# Designing a minibinder for a Lactobacillus bacteriocin immunity protein

The target is a bacteriocin immunity protein from Lactobacillus.

Target sequence: MSEKKLSNDSLAFKNELEELASKQEVLDNKKLTELFDQAIDRITNNESIQSVASNLYHQLQANFSENDLPSYLVSFQLEIAKYAQVASSGITMGIFKK

Starting binder sequence: PSLKELLSMKKEEVIEYLKELLERKEERLEELGVSIESVRRMMEDNSDMIARHVVNMVRKGDKEEDISEFIDYLIEVVKRQ

In silico complex, binder last:
Amino acid sequence: MSEKKLSNDSLAFKNELEELASKQEVLDNKKLTELFDQAIDRITNNESIQSVASNLYHQLQANFSENDLPSYLVSFQLEIAKYAQVASSGITMGIFKK
Amino acid sequence: PSLKELLSMKKEEVIEYLKELLERKEERLEELGVSIESVRRMMEDNSDMIARHVVNMVRKGDKEEDISEFIDYLIEVVKRQ
Repeated sequence: MSEKKLSNDSLAFKNELEELASKQEVLDNKKLTELFDQAIDRITNNESIQSVASNLYHQLQANFSENDLPSYLVSFQLEIAKYAQVASSGITMGIFKK
Repeated sequence: PSLKELLSMKKEEVIEYLKELLERKEERLEELGVSIESVRRMMEDNSDMIARHVVNMVRKGDKEEDISEFIDYLIEVVKRQ
């Protein structure tokens, strides 16, 4: 695949994912590493932040309780929760296009 | 109150404790341009996850300083919204 230029927002999100993936708790957990690597790959291939973050949120919820994660990952889940709230986040899809 | 007391508290009481700690962060909130009410609302809207995580931190032996650091992460989340 030819390398495509990412939007500034997608690049910022990719950089955040890469920073989190480099932390010891992620490196030490094979499932976390897989989820973050997959998310990074999807962003790199120009999938939307909404799609990638929504999937990552659901995957984290399905595989981990808040008891399994360090505080910075719990806060990250809260950060991306807006992408997974499709019914209540119709605001996100409509309002952000102002 | 002792951190061990959090283990017997209801979700709402744990959140009230976190709000008290948040009040001590007025300088940080001002520096980051984040309203205390925005963070309180986020704590209320996500109370199940936040309270369970905090109770688990206490169960694992984390200290109030660790809980304060978690609140710092929550402030950063609100800032990015």

All structures and binding effects described here come from computation, not measurement.

## H53D and Y73D

Under H53D and Y73D, predicted affinity for the target falls sharply. In the starting design, binder H53 on helix 3 hydrogen bonds to target S71 and the backbone of E66, and lies against E66 and V74. Binder Y73 on helix 4 covers target S71, Y72 and S75. With two aspartates, the model finds no reliable placement for the binder. Lost ring surface and negative charge near target E66 are plausible causes, but the mutations cannot be separated. The starting design remains the running best.

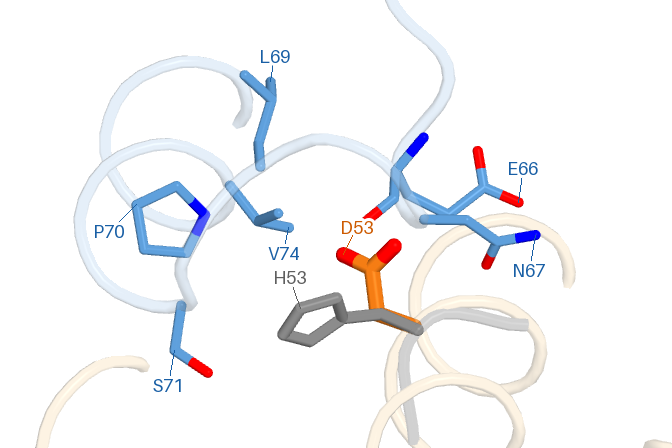
H53D overlaid on the starting pose near target E66, S71 and V74, with the old side chain in gray, the new one in orange and target residues in blue. Only one of the repeated predictions is pictured each time, with dashes for its possible hydrogen bonds; only those that persist from model to model count as bonds in the text.

## M49R

Calculations indicate that M49R favors complex formation with the target. Binder M49, on helix 3, rests against target E66, V74 and L78. Arginine keeps the E66 and L78 contacts and adds a salt bridge to E66 and a hydrogen bond to Q77. Its hydrocarbon stem can pack much as methionine does while its charged tip reaches polar partners. This apparently outweighs losing the V74 contact, binder H53's bond to the target backbone and binder Y73's contact with target S75. M49R is carried forward.

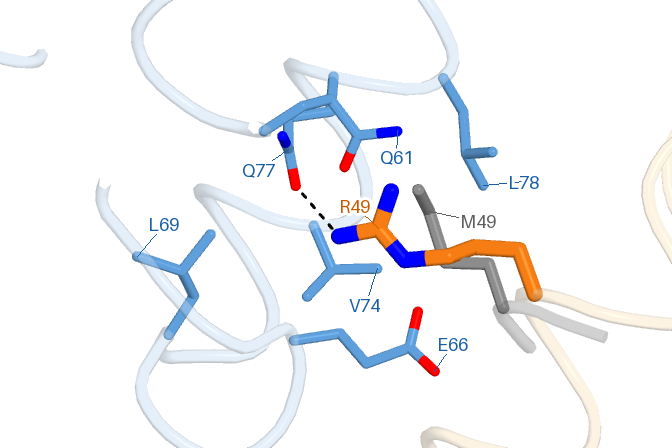
M49R with target E66, V74, Q77 and L78.

## R49M and H53N

As a variant of the running best, R49M with H53N is predicted to be a much weaker binder. Methionine still touches target E66, Q77 and L78, but forms neither the salt bridge nor the hydrogen bond. Binder N53 stays against target V74 and loses histidine's bond to S71. Undoing M49R presumably explains part of the decline, and the shorter asparagine may add to it. Neither mutation is kept.

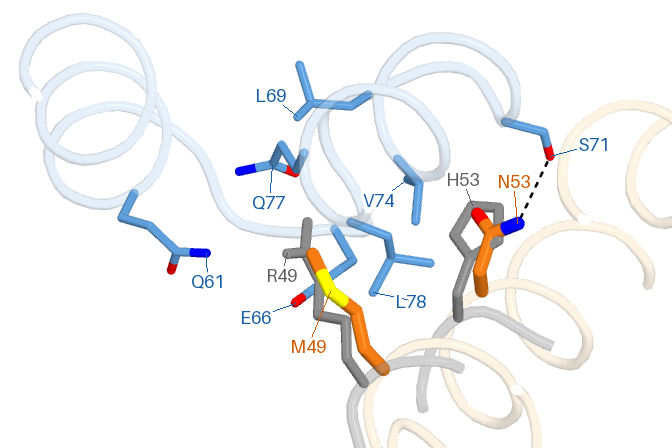
R49M and H53N with target E66, S71, V74, Q77 and L78.

## Y73L

Carrying Y73L, the modelled complex appears far less stable than the running best. Binder Y73 contacts target S71 and Y72, whereas leucine contacts S71 and S75. Losing the contact with the target's Y72 ring may matter, although so small a rearrangement does not readily explain so large a decline. The running best keeps its tyrosine.

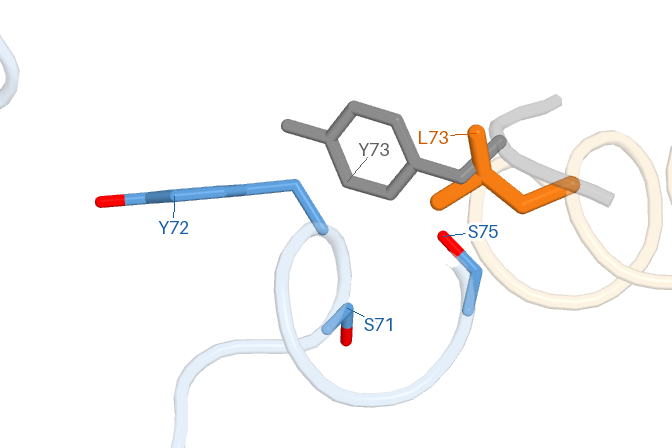
Y73L with target S71, Y72 and S75.

## H53A and Y73S

Together, H53A and Y73S are expected to make the binder bind the target worse. Binder A53 still touches target V74 but cannot hydrogen bond to S71. Binder S73 trades packing against target S71 and Y72 for a hydrogen bond to S75, and binder M57 comes into contact with target S71. The new contacts seemingly do not repay the removal of two rings, and the pair is dropped.

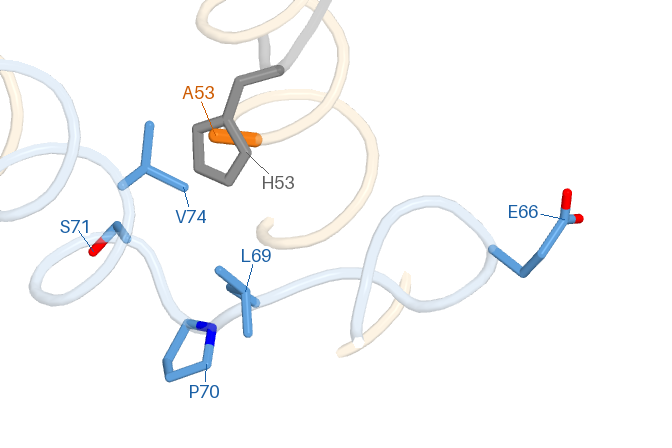
H53A with target E66, S71 and V74.

## F70H

Under F70H, computed affinity drops steeply. Binder F70, on helix 4, sits against target S71 and V74, and with histidine there the complex has no dependable pose. Histidine is also a ring, but it is smaller and its nitrogens need hydrogen-bond partners. The likely lesson is that the surface around target V74 calls for a nonpolar side chain here. F70 stays.

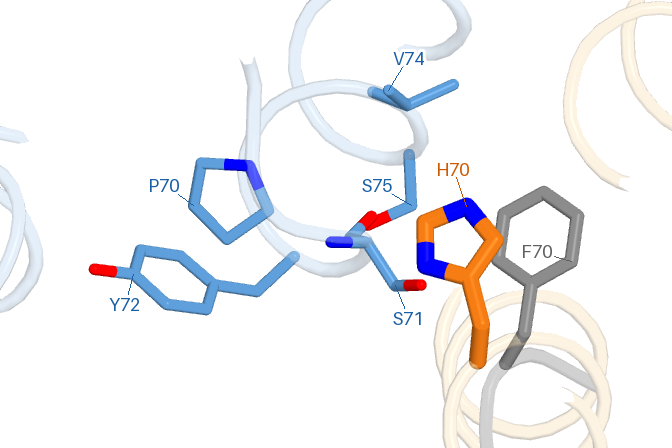
F70H overlaid on the running best's pose near target S71, Y72 and V74.

## N56R and E76V

Calculations indicate that N56R with E76V disfavors complex formation. Binder position 56, on helix 3, touches target N67 as either asparagine or arginine, and the added charge finds no salt bridge. Binder position 76, on helix 4, has no lasting target contact before or after. The contacts do not explain the decline, and neither mutation is retained.

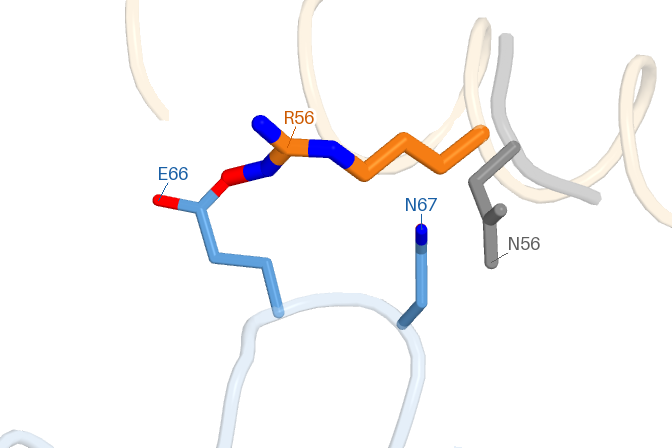
N56R with target E66 and N67.

## N46F and S47A

The variant with N46F and S47A is a stronger predicted binder than the running best. Both positions lie on binder helix 3. N46 touches only target L78, while phenylalanine spans L78 and A81, a nonpolar patch that suits a broad ring. Position 47 makes no persistent target contact as either residue, though alanine generally favors a helix. Elsewhere, binder H53 now packs against target S71, and binder Q81 hydrogen bonds to target K82. The ring offers the more direct explanation, but this variant does not isolate it. Both mutations are carried forward.

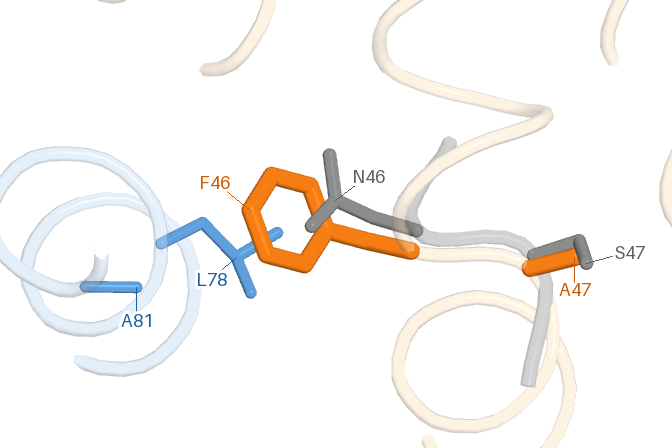
N46F and S47A with target L78 and A81.

## F46E and Y73F

With F46E and Y73F, the complex is predicted to be much less stable than the running best. Binder E46 keeps target L78 but loses A81, and brings a charge to a nonpolar patch. Binder F73 keeps tyrosine's contacts with target S71 and Y72 and adds S75. The contacts cast more suspicion on the glutamate, though the missing tyrosine hydroxyl could also contribute. The running best is unchanged.

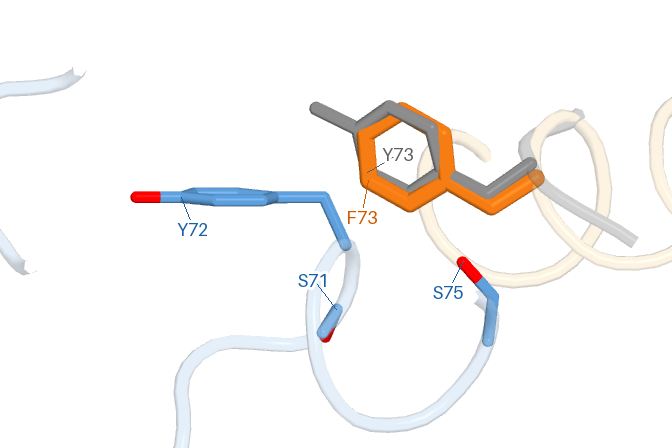
Y73F with target S71, Y72 and S75.

## H53E

H53E is expected to make the binder bind far worse. Binder H53 hydrogen bonds to target S71 and fits against S71 and V74, while the glutamate variant cannot be placed on the target with confidence. As in the earlier aspartate variant, an acid replaces the ring near the target loop that carries E66 and D68. Charge repulsion is a reasonable inference, along with lost packing. H53 is retained.

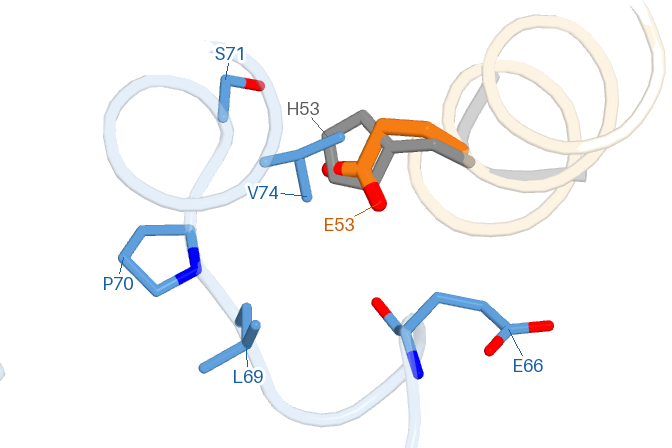
H53E overlaid on the running best's pose near target E66, S71 and V74.

## F46L

Under F46L, predicted affinity goes down heavily. Leucine at binder position 46 still meets target L78 but no longer reaches A81. Since this is the only mutation, nonpolar character alone appears insufficient, and the ring's reach or shape probably matters. The A81 contact may not be the whole story, because the earlier design with N46 also lacked it and trailed by less. F46 stays.

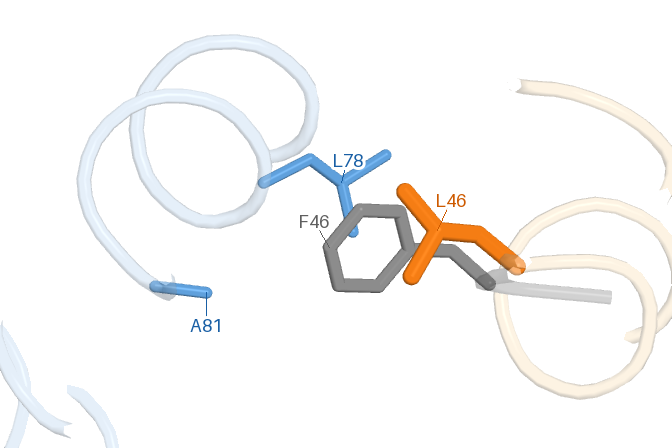
F46L with target L78 and A81.

## L74F

Calculations indicate that L74F strongly disfavors complex formation. Binder L74, on helix 4, touches target S75. Phenylalanine keeps that contact and adds target L78, but binder H53 stops packing against target S71. The larger ring may crowd the interface or disturb the binder's own helices, so an extra contact need not be a gain. L74 is kept.

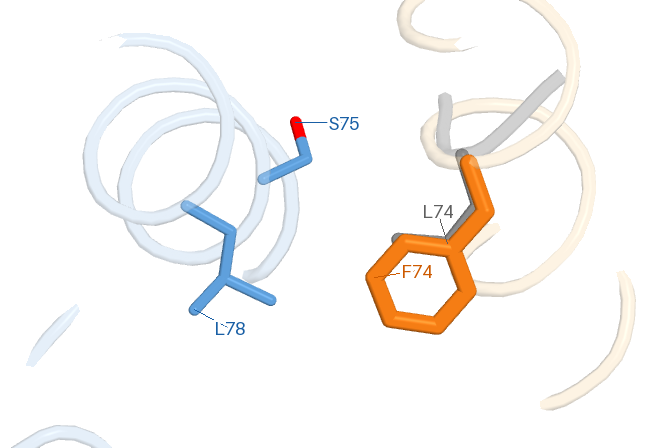
L74F with target S75 and L78.

## Y73L with F46 and A47 present

As a variant of the current running best, Y73L is a stronger predicted binder. Leucine touches target S71 and Y72, just as tyrosine does, and the contacts that change are on binder helix 3. Binder R49 leaves target E66 and forms a salt bridge with D68. Binder R52 exchanges its salt bridge to target E66 for a hydrogen bond to the backbone of S65. Binder H53 gains a hydrogen bond to target D68, and binder N56 leaves target N67 and now bonds to D68 as well.

The smaller side chain may let the binder settle where three of its residues can share target D68. Before N46F and S47A, this same mutation lost the contact with target Y72 and was strongly unfavorable in the calculations, so its effect depends on the rest of the binder. Y73L is carried forward.

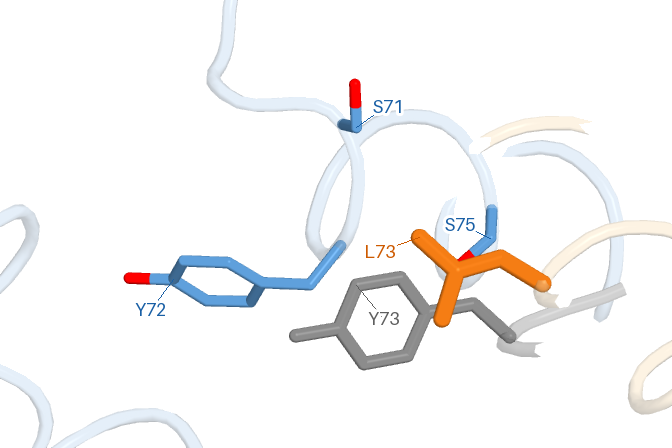
Y73L with target S71, Y72 and S75.

## R49I and F70M

Carrying R49I and F70M, the modelled complex appears far less stable than the running best. Binder R49 pairs with target D68, hydrogen bonds to Q77 and lies across V74 and L78. Isoleucine keeps only L78. Binder M70 merely grazes target S71, where phenylalanine covers both S71 and V74. Binder H53 and N56 also lose their hold on target D68, while binder V77 gains a contact with target L78. Both mutated sites lose contacts, so the blame cannot be apportioned. Neither mutation is kept.

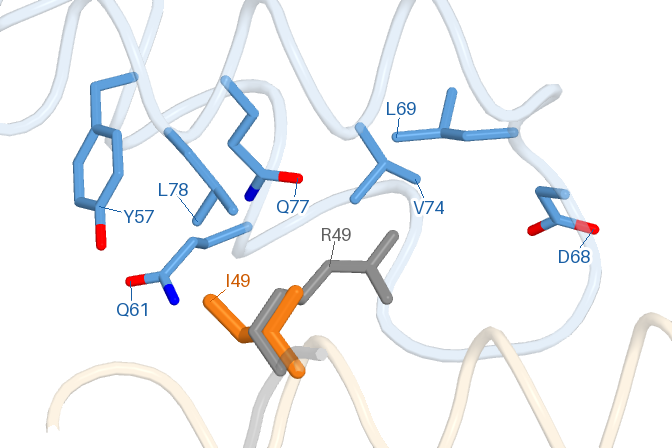
R49I with target D68, V74, Q77 and L78.

## R49K and N56F

R49K with N56F is expected to make the binder bind worse. Binder K49 still lies across target V74 and L78 but loses the links to D68 and Q77. Binder F56 cannot hydrogen bond to target D68 and rests on N67 instead. The bonds from binder R52 to the target S65 backbone and from binder H53 to target D68 also disappear. The loss of this polar network probably accounts for the decline, and the pair is dropped.

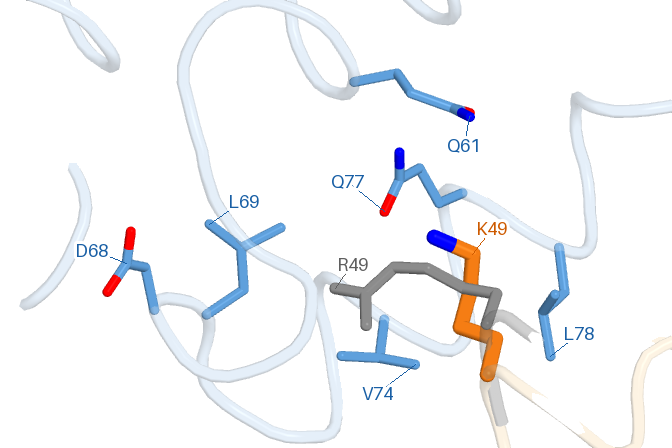
R49K with target D68, V74, Q77 and L78.

## R49K

Under R49K alone, computed affinity goes down. Lysine keeps target V74 and L78, but its salt bridge goes to E66 instead of D68, and the bond to Q77 is lost. The pose shifts, with binder R52 and H53 returning to target E66 and binder N56 to target N67. Positive charge is therefore not enough at position 49. Arginine's broad tip can donate hydrogen bonds in several directions, which may let it hold target D68 and Q77 together. R49 stays.

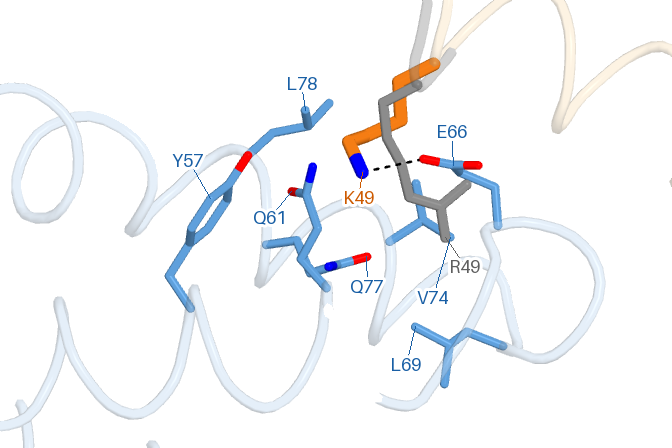
R49K with target E66, V74, Q77 and L78.

## L73F

Calculations indicate that L73F disfavors complex formation. Binder position 73 touches target S71 and Y72 with either side chain, yet the pose shifts. Binder R49 and H53 lose their bonds to target D68, and binder R52 lets go of the target S65 backbone. R49 and R52 return to target E66, and binder N56 to target N67. This largely reverses the changes that came with leucine, suggesting that in this background a ring at 73 hinders the arrangement around target D68. L73 is retained.

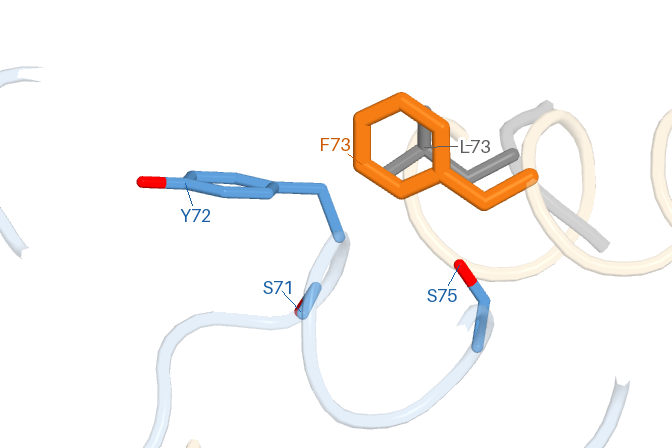
L73F with target S71, Y72 and S75.

## The final design

The best design overall carries N46F, S47A, M49R and Y73L. It is predicted to bind far better than the starting design, and its interface is modelled with confidence.

Final binder sequence: PSLKELLSMKKEEVIEYLKELLERKEERLEELGVSIESVRRMMEDFADRIARHVVNMVRKGDKEEDISEFIDLLIEVVKRQ

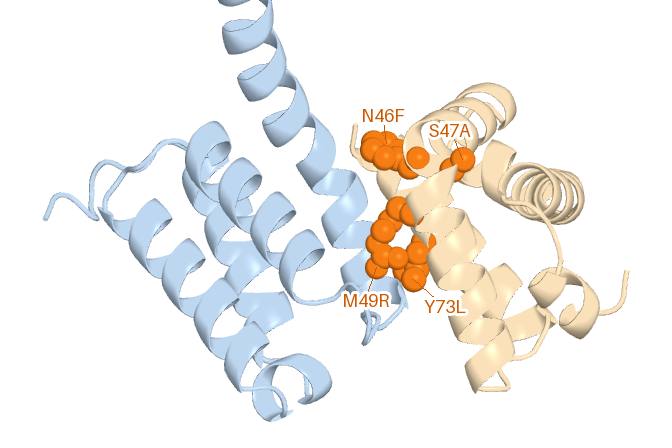
The whole final complex, with the target in pale blue, the binder in pale orange and side chains that differ from the start as orange spheres.

## What this target wants from a binder

The predictions favor nonpolar cover along the target helix from S71 to A81. Binder F46 spans target L78 and A81, binder I50 adds to the packing on L78, and binder F70 covers target S71 and V74. Phenylalanine is the preferred residue among those tried at 46 and 70. Leucine is favored at binder 74, and also at 73, though there only with F46 and A47 in place.

At the neighboring acidic loop, the predictions favor hydrogen-bond donors gathered around target D68. Binder position 49 calls for arginine, which also reaches target Q77, and position 53 for histidine, which also bonds to target S71. Binder N56 joins them at D68, and binder R52 holds the target S65 backbone. Further along, binder V77 lies against target S75 and E79, binder R80 pairs with target E16 and E79, and binder Q81 bonds to target K82. These last three positions, like 50 and 52, were never varied, so their preferences are untested.

The predictions argue against an acid at binder 53, histidine at 70, leucine at 46, phenylalanine at 74 and, in the final background, lysine at 49 or a ring at 73. Even substitutions that preserve charge or nonpolar character can be costly in these models, so each needs judging in the design that will carry it.